How does a small binder grip a surface that mixes greasy side chains with charged ones? Covering nonpolar atoms is favorable, but burying a charge without a partner is costly. Our target, a sulfurylase from Myxococcia (possibly one domain of it), poses this problem to a nanobody. Every structure and binding effect described here is computed, not measured.

Target: MRTRRWLLGDLVIPQDILDDVDAHAREAYPGESCGLLSGPAGDPRAITSGRRVANLADRYHKLDPETYPRTSKDAYIIDGMLMQRALEDGDAGGVPVKVIYHSHCDCGAYFSKEDQLVAAPDGTPVLPVVYLVTSVRAGGVVDDHKLFVFKDGEWVEGPFLVADRPSMM

Starting nanobody: QVQLVESGGGLVQAGGSLRLSCVVSGSVSSFYRMGWYRQAPGKQRELVAAIITETITQYVDSVKGRFTISKDNAKKTVYLQMNSLKPEDTADYFCNLLDLDSPNTSVWGQGTQVTVSS

Modelled complex:
């Protein structure tokens, strides 16, 4: 049985990947950015790639505002076919998706009630990932990052480090 | 419209096996989780097992090693293989589809009774 140890947090995120997460948040402002971080299954702490994904919240709101009353200003929606393929391809390739990231605009990096409903619509996490939230403010100011993990029935802040990638090895 | 039809419940002696089936009909989204829940008299409904992909599955601790969830995409069917059954497994078992593309959207089957006699 394979253990998904990244669910404990304790990730090492390369500085260049975190820089791109931040750039994505600034570019999407005043809307929320979102994306995926992946790394090898054999090294639970490692993140080796990031993927920006489109936030479909505005499109879904326009098409069905009763079902999707929020916009990209305070919500994110990732395409379901994209998510299923990313999860399947990652597992098959030994480089699973470990993190879903998104930004908060003009508020702190906390795991909101809406974030918790996305992650655990019935109170139990539906995806084997942890969540990175980036706070971005007017003027392109990124002032916080927090990683959220599900522990003992609750979403809590989990540990992570930021480090340079090894140039060799 | 999505409909779920369960089958395979029944009466079995402790140590026995049953296989539950849930056939999905109708138009489903591209991203969903299938699950089996159970509810014993006087207790809250609990998740027993769930599946998104063949490698992304979840089990409640009390059934690990005894129950296996699987799916057959060609038949649009989800299975729960229940081995080494115990009287504590006695409950109504419900199939659930959770649409991961829509907030708070799920579909429930009518349930199938599993009774494990000592």
């Amino acid at each position: 049985m394979r253990t998904r140890r990244w669910l404990l947090g304790d990730l090492v995120i390369p500085q260049d990947i975190l820089d791109d997460v931040d750039a994505h948040a600034r570019e999407a402002y005043p809307g929320e950015s979102c994306g995926l971080l992946s790394g090898p299954a054999g090294d639970p702490r490692a993140i080796t790639s990031g993927r920006r994904v489109a936030n479909l919240a505005d499109r879904y709101h326009k098409l069905d505002p009763e079902t999707y009353p929020r916009t990209s200003k305070d919500a994110y929606i990732i395409d379901g076919m994209l998510m299923q393929r990313a999860l399947e391809d990652g597992d098959a390739g030994g480089v699973p998706v470990k993190v879903i990231y998104h930004s908060h605009c003009d508020c702190g990096a906390y795991f909101s009630k809406e974030d918790q409903l996305v992650a655990a619509p019935d109170g139990t996490p539906v995806l084997p990932v942890v969540y990175l939230v980036t706070s971005v403010r007017a003027g392109g100011v990124v002032d916080d990052h927090k990683l959220f993990v599900f522990k003992d029935g609750e979403w809590v802040e989990g540990p992570f480090l930021v480090a340079d990638r090894p140039s060799m090895m | 419209q999505v409909q779920l039809v369960e089958s395979g419940g029944g009466l079995v002696q402790a140590g026995g096996s049953l296989r539950l089936s849930c056939v999905v009909s109708g138009s489903v989204s591209s991203f969903y989780r299938m699950g089996w829940y159970r509810q014993a008299p006087g207790k809250q409904r609990e998740l027993v097992a769930a599946i998104i992909t063949e490698t992304i599955t979840q089990y409640v601790d009390s059934v690990k090693g005894r129950f296996t969830i699987s799916k057959d995409n060609a038949k649009k069917t989800v299975y729960l293989q229940m081995n080494s059954l115990k009287p504590e497994d006695t409950a109504d078992y419900f199939c659930n589809l959770l649409d991961l593309d829509s907030p708070n959207t799920s579909v429930w089957g009518q349930g199938t009774q599993v009774t494990v006699s000592s």

Numbering runs sequentially along each chain, not by an antibody scheme. Mutations are always in the nanobody, and the partners they touch belong to the target. Each trial is compared with the reference, the best design so far.

What does I52V do in CDR2, where isoleucine only grazes the target's V126 and L127?

Prediction: The modelled interface improves, and V52 is kept. Valine brushes the same pair and Q84, which explains little. Elsewhere, binder P103 meets T67 and binder N104 meets P121, while binder D101 loses a backbone hydrogen bond to Y68.

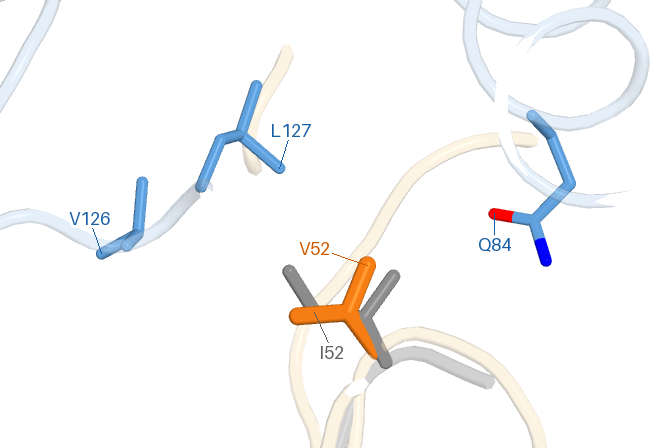
I52V, with the old side chain gray, the new one orange, and target Q84, V126 and L127 blue. Here and below, any dashes link polar atoms that lie close in one sampled model; some don't hold up in repeat predictions, and the text doesn't count them.

Binder D101, in CDR3, hydrogen-bonds to the backbone of G80. What follows from D101V?

Prediction: Predicted binding is stronger, and V101 joins the reference. Valine rests against Y60, although binder P103 and N104 lose their packing. A nonpolar group may be cheaper to bury here than a carboxylate.

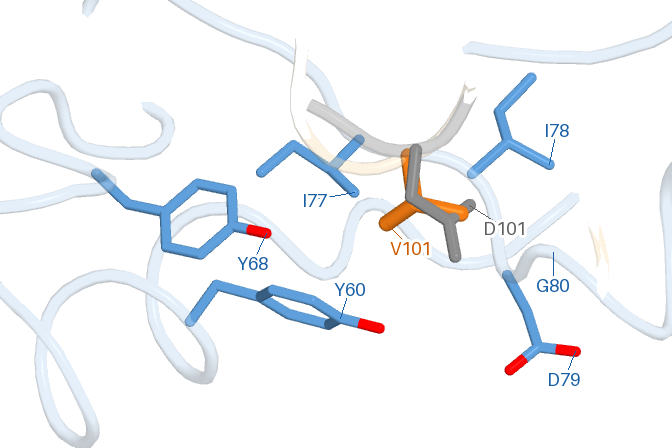
D101V among target Y60, Y68, I77 and G80.

Further along CDR3, N104 just reaches L117. Does N104R matter?

Prediction: The modelled interface holds level, so the reference stays. Arginine lies against L117, apparently adding little.

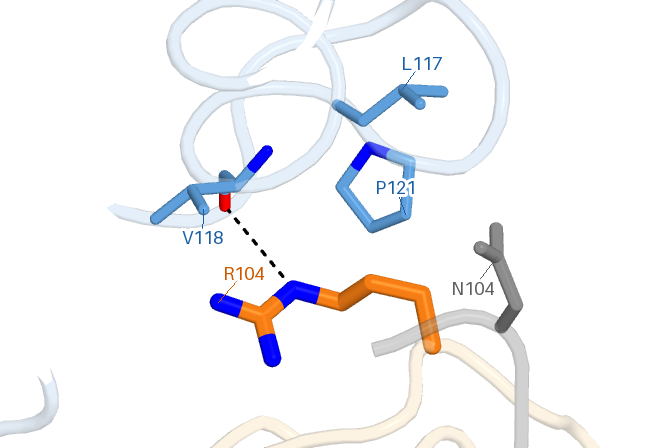
N104R near target L117, V118 and P121.

And S102Q, at a CDR3 serine that leans on Y68?

Prediction: Predicted binding is about the same, and serine remains. Glutamine meets Y68 too, finding no new partner with its extra length.

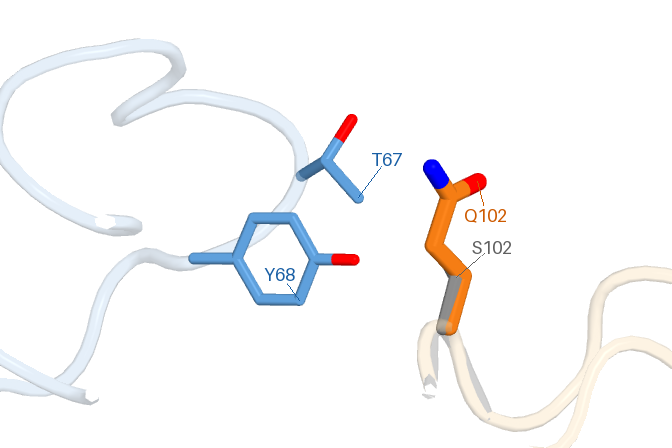
S102Q beside target T67 and Y68.

In CDR2, I56 sits against L87 and P128. How does I56P fare?

Prediction: The modelled interface deteriorates sharply. Proline gains a backbone hydrogen bond to R4 but gives up both nonpolar contacts, and binder S30, V52 and T55 each lose a hydrogen bond. The ring probably reshapes the loop, and new packing by binder L47 and T57 does not compensate.

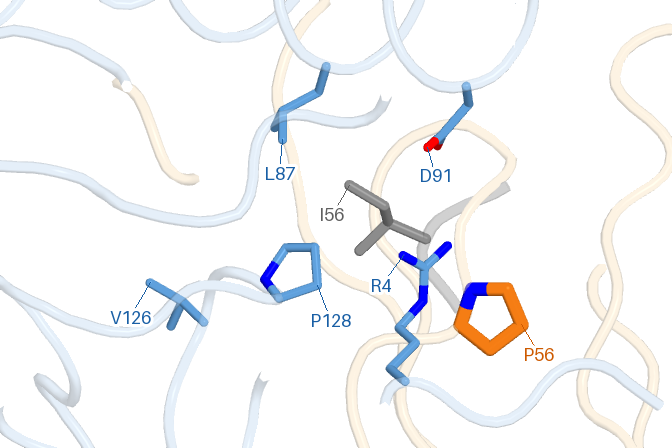
I56P with target R4, L87 and P128.

In the reference, binder V52 hydrogen-bonds to Q84 through its backbone. What if V52G removes the side chain?

Prediction: This variant is expected to be a far weaker binder. It cannot be placed reliably on the target, so its contacts are unknown. Glycine may leave CDR2 too flexible.

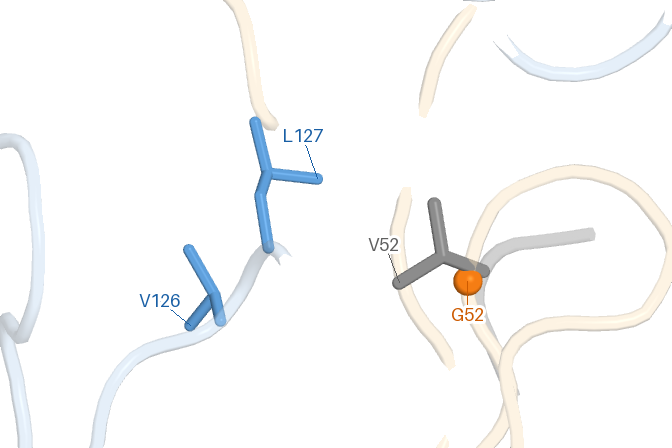
V52G, laid onto the reference pose, near target V126 and L127.

In CDR1, S30 touches and hydrogen-bonds to M81; F31 nestles among G80, M83, Q84, L87 and L127; and R33 contacts V126 and forms a salt bridge with D122. What comes of S30L, F31W and R33Y, together with S102N beside target Y68?

Prediction: Predicted binding is much weaker. All four positions keep their packing partners, but the salt bridge disappears, as do the hydrogen bonds from binder positions 30 and 52. These polar losses are a plausible cause, though no mutation is tested alone.

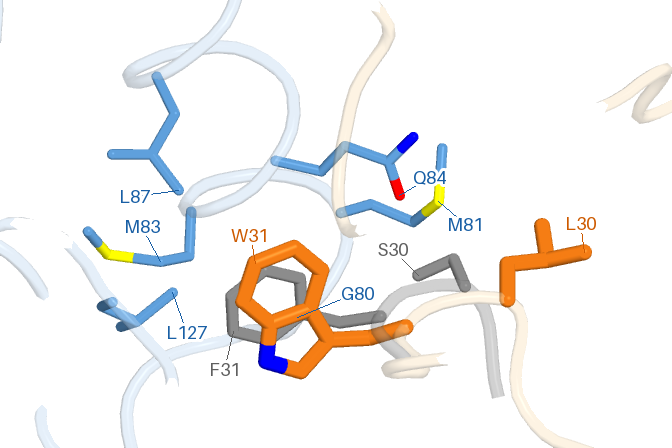
F31W and S30L with target M81, M83, Q84, L87 and L127.

Suppose we combine S29P in CDR1 with S102N, N104R and S106R in CDR3. S29 and S106 have no steady partner, S102 meets Y68, and N104 grazes L117. What happens?

Prediction: The modelled interface improves, and all four mutations are carried forward. R104 touches L117 and forms a salt bridge with E114, while R106 forms another with D122. N102 keeps Y68, and P29 has no steady contact. Binder P103 gains L117, and binder S30 leaves M81. Charge pairing probably helps, but N104R alone makes no difference, so context seems to matter.

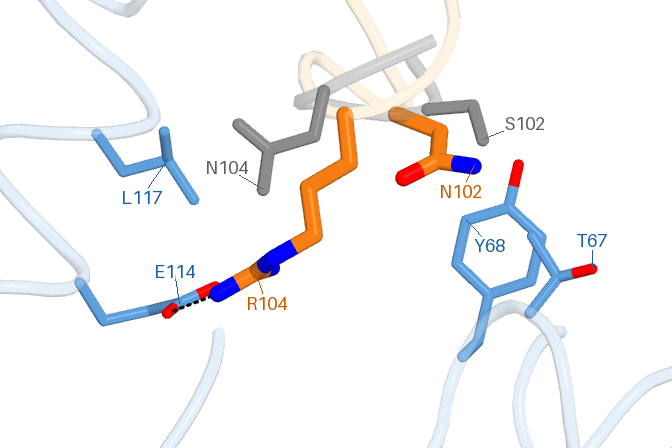
S102N and N104R with target T67, Y68, E114 and L117.

Binder S30 now touches G80, F31 fills its nonpolar patch, and CDR3's L98 and L100 cover P121 and V126, respectively. What should we expect from S30T, F31L, L98W and L100S?

Prediction: A far weaker binder is expected. L31 retains only M83 and Q84, S100 lets go of V126, and T30 makes only glancing contacts. W98 spans P121 and V126, and binder V101 gains I77, but the lost nonpolar coverage likely outweighs these additions.

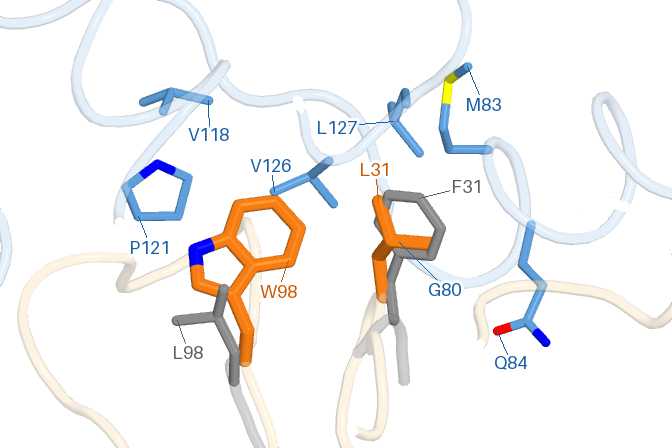
F31L and L98W with target M83, Q84, P121 and V126.

CDR2's T53 rests on E88. Where does T53Y take us?

Prediction: Predicted binding is far weaker. Tyrosine contacts Q84, L87 and E88 and hydrogen-bonds to D91. However, binder T55 loses its bonds to R4 and D91, and binder V52 loses L127. The large ring seems to gain its contacts by displacing its neighbors.

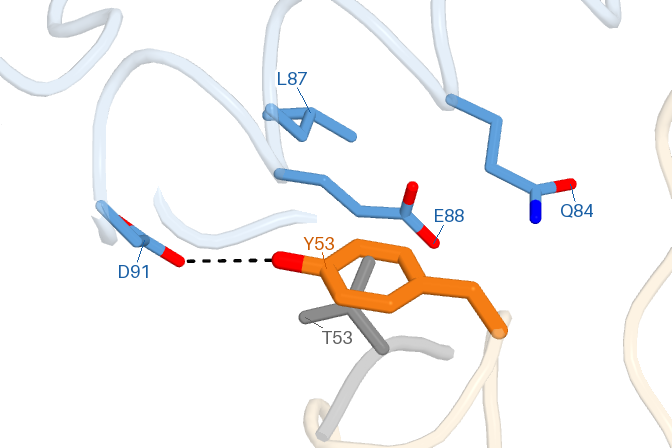
T53Y against target Q84, L87, E88 and D91.

Binder V52 holds Q84 and L127, V101 skims the surface around Y60, and R104 and R106 pair with acids. What if V52I, V101D, R104N and R106S restore the starting residues?

Prediction: The modelled interface deteriorates greatly. Both salt bridges and the bond to Q84 vanish, leaving faint contacts at most. This supports the four reference residues as a group without ranking them.

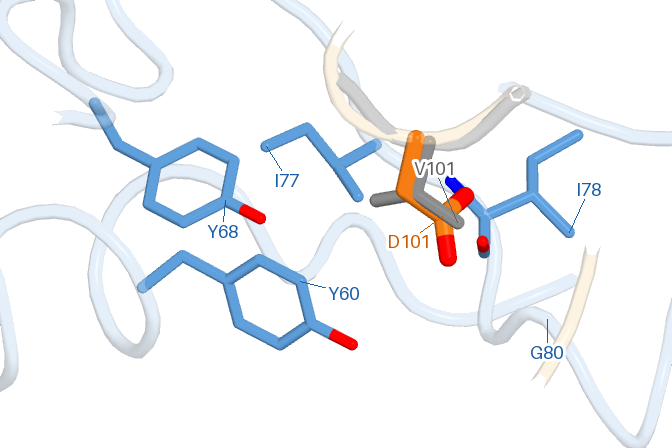
V101D among target Y60, Y68, I78 and G80.

Binder N102 lies against Y68. What does N102R bring?

Prediction: Predicted binding is essentially unchanged, and N102 stays. Arginine touches T67 as well as Y68 but forms no salt bridge, which suggests that extra charge needs a partner.

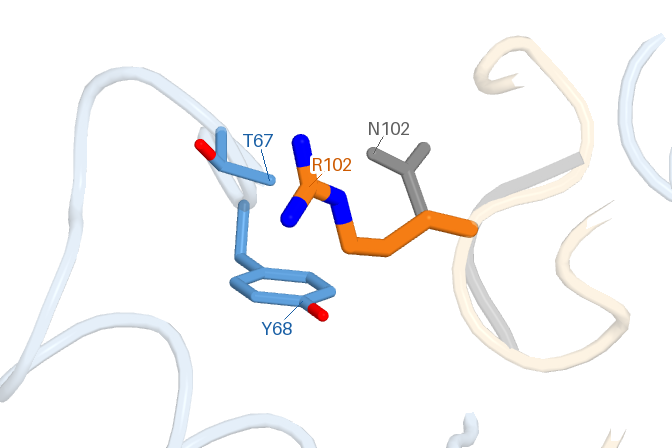
N102R beside target T67 and Y68.

Now take S30F, R33Y, T55P and R104N. S30 touches G80, the arginines pair with D122 and E114, and CDR2's T55 hydrogen-bonds to R4 and D91. Which way does this trial go?

Prediction: The variant is expected to be a much weaker binder. F30 meets M81, Y33 replaces its salt bridge with a hydrogen bond, and N104 has no steady partner. P55 keeps the backbone bond to R4 but has no hydroxyl for D91. The polar losses probably add up, though their shares are unknown.

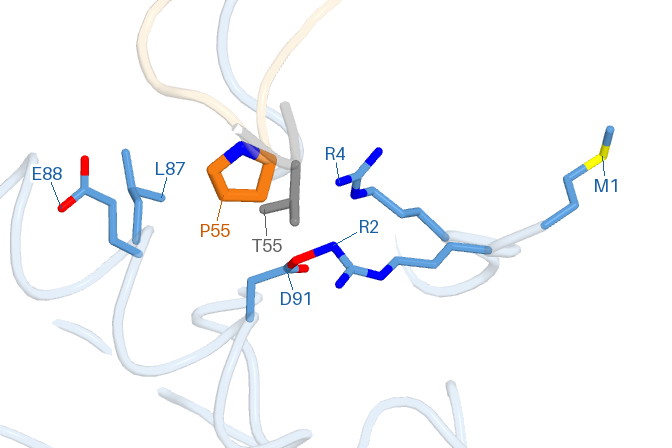
T55P near target R4, E88 and D91.

At the edge of CDR2, Q58 brushes T124 and P125. Does shortening it with Q58N register?

Prediction: The modelled interface is about as good as before, so Q58 remains. Asparagine grazes only P125, as might suit a peripheral position.

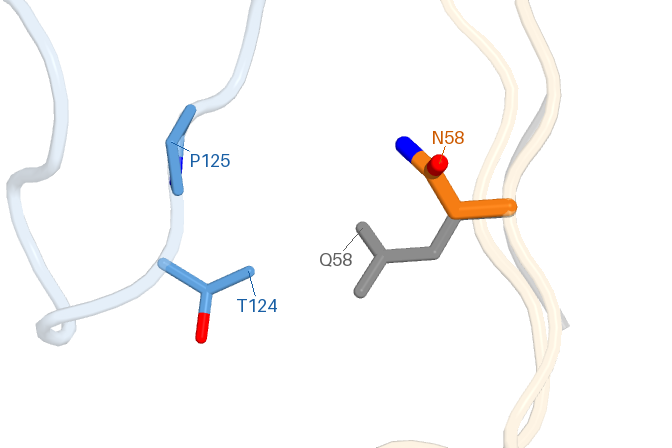
Q58N beside target T124 and P125.

What about Q58L at that same edge, with L98V, N102Y and R104H, where the old residues engage P121, Y68, and E114 with L117, respectively?

Prediction: Predicted binding is weaker. L58 reaches M1, and Y102 adds packing and a hydrogen bond at T67. Yet V98 scarcely reaches P121, H104 offers E114 only a hydrogen bond, and binder P103 loses L117. Thinner packing and the missing salt bridge may outweigh the gains.

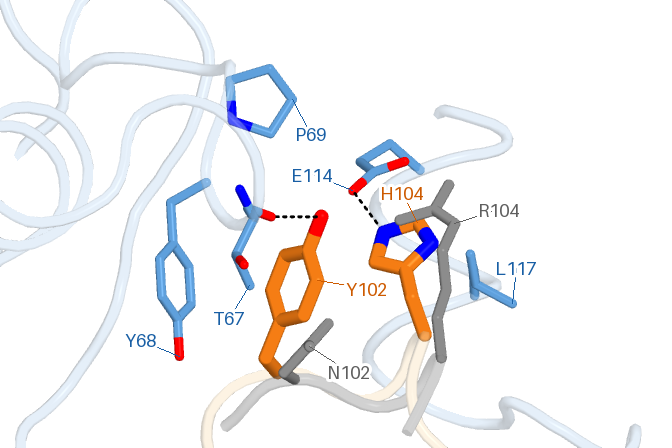
N102Y and R104H with target T67, Y68, E114 and L117.

The best design overall therefore carries S29P, I52V, D101V, S102N, N104R and S106R. Its interface is modelled with confidence, and its predicted binding is far stronger than the starting nanobody's.

Final nanobody: QVQLVESGGGLVQAGGSLRLSCVVSGSVPSFYRMGWYRQAPGKQRELVAAIVTETITQYVDSVKGRFTISKDNAKKTVYLQMNSLKPEDTADYFCNLLDLVNPRTRVWGQGTQVTVSS

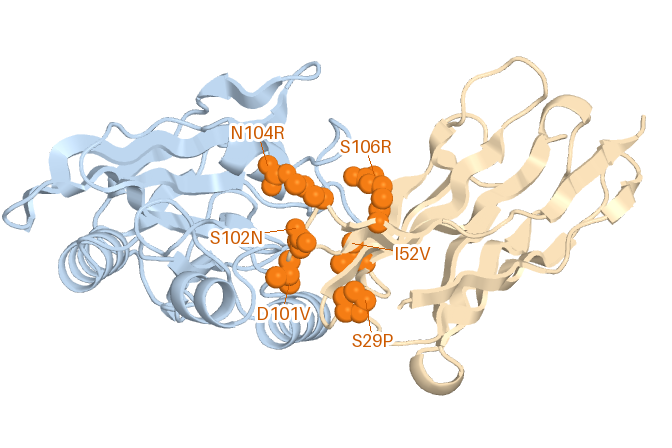
The final complex, with the target pale blue, the binder pale orange, and side chains that differ from the start as orange spheres.

So what does this target want? The predictions favor nonpolar coverage: binder F31 on the patch around target M83, L87 and L127, I56 against L87 and P128, and leucines at 98 and 100 over P121 and V126. They prefer valine at binder positions 52 and 101, a compact T53, and a T55 hydroxyl for target D91. They also favor arginines that reach acids, with binder R33 and R106 at D122 and R104 at E114. Much of this rests on grouped mutations. Binder positions 58 and 102 tolerate the single changes tried, whereas the predictions argue against glycine at 52, tyrosine at 53, proline at 56, and combinations that surrender salt bridges or nonpolar packing.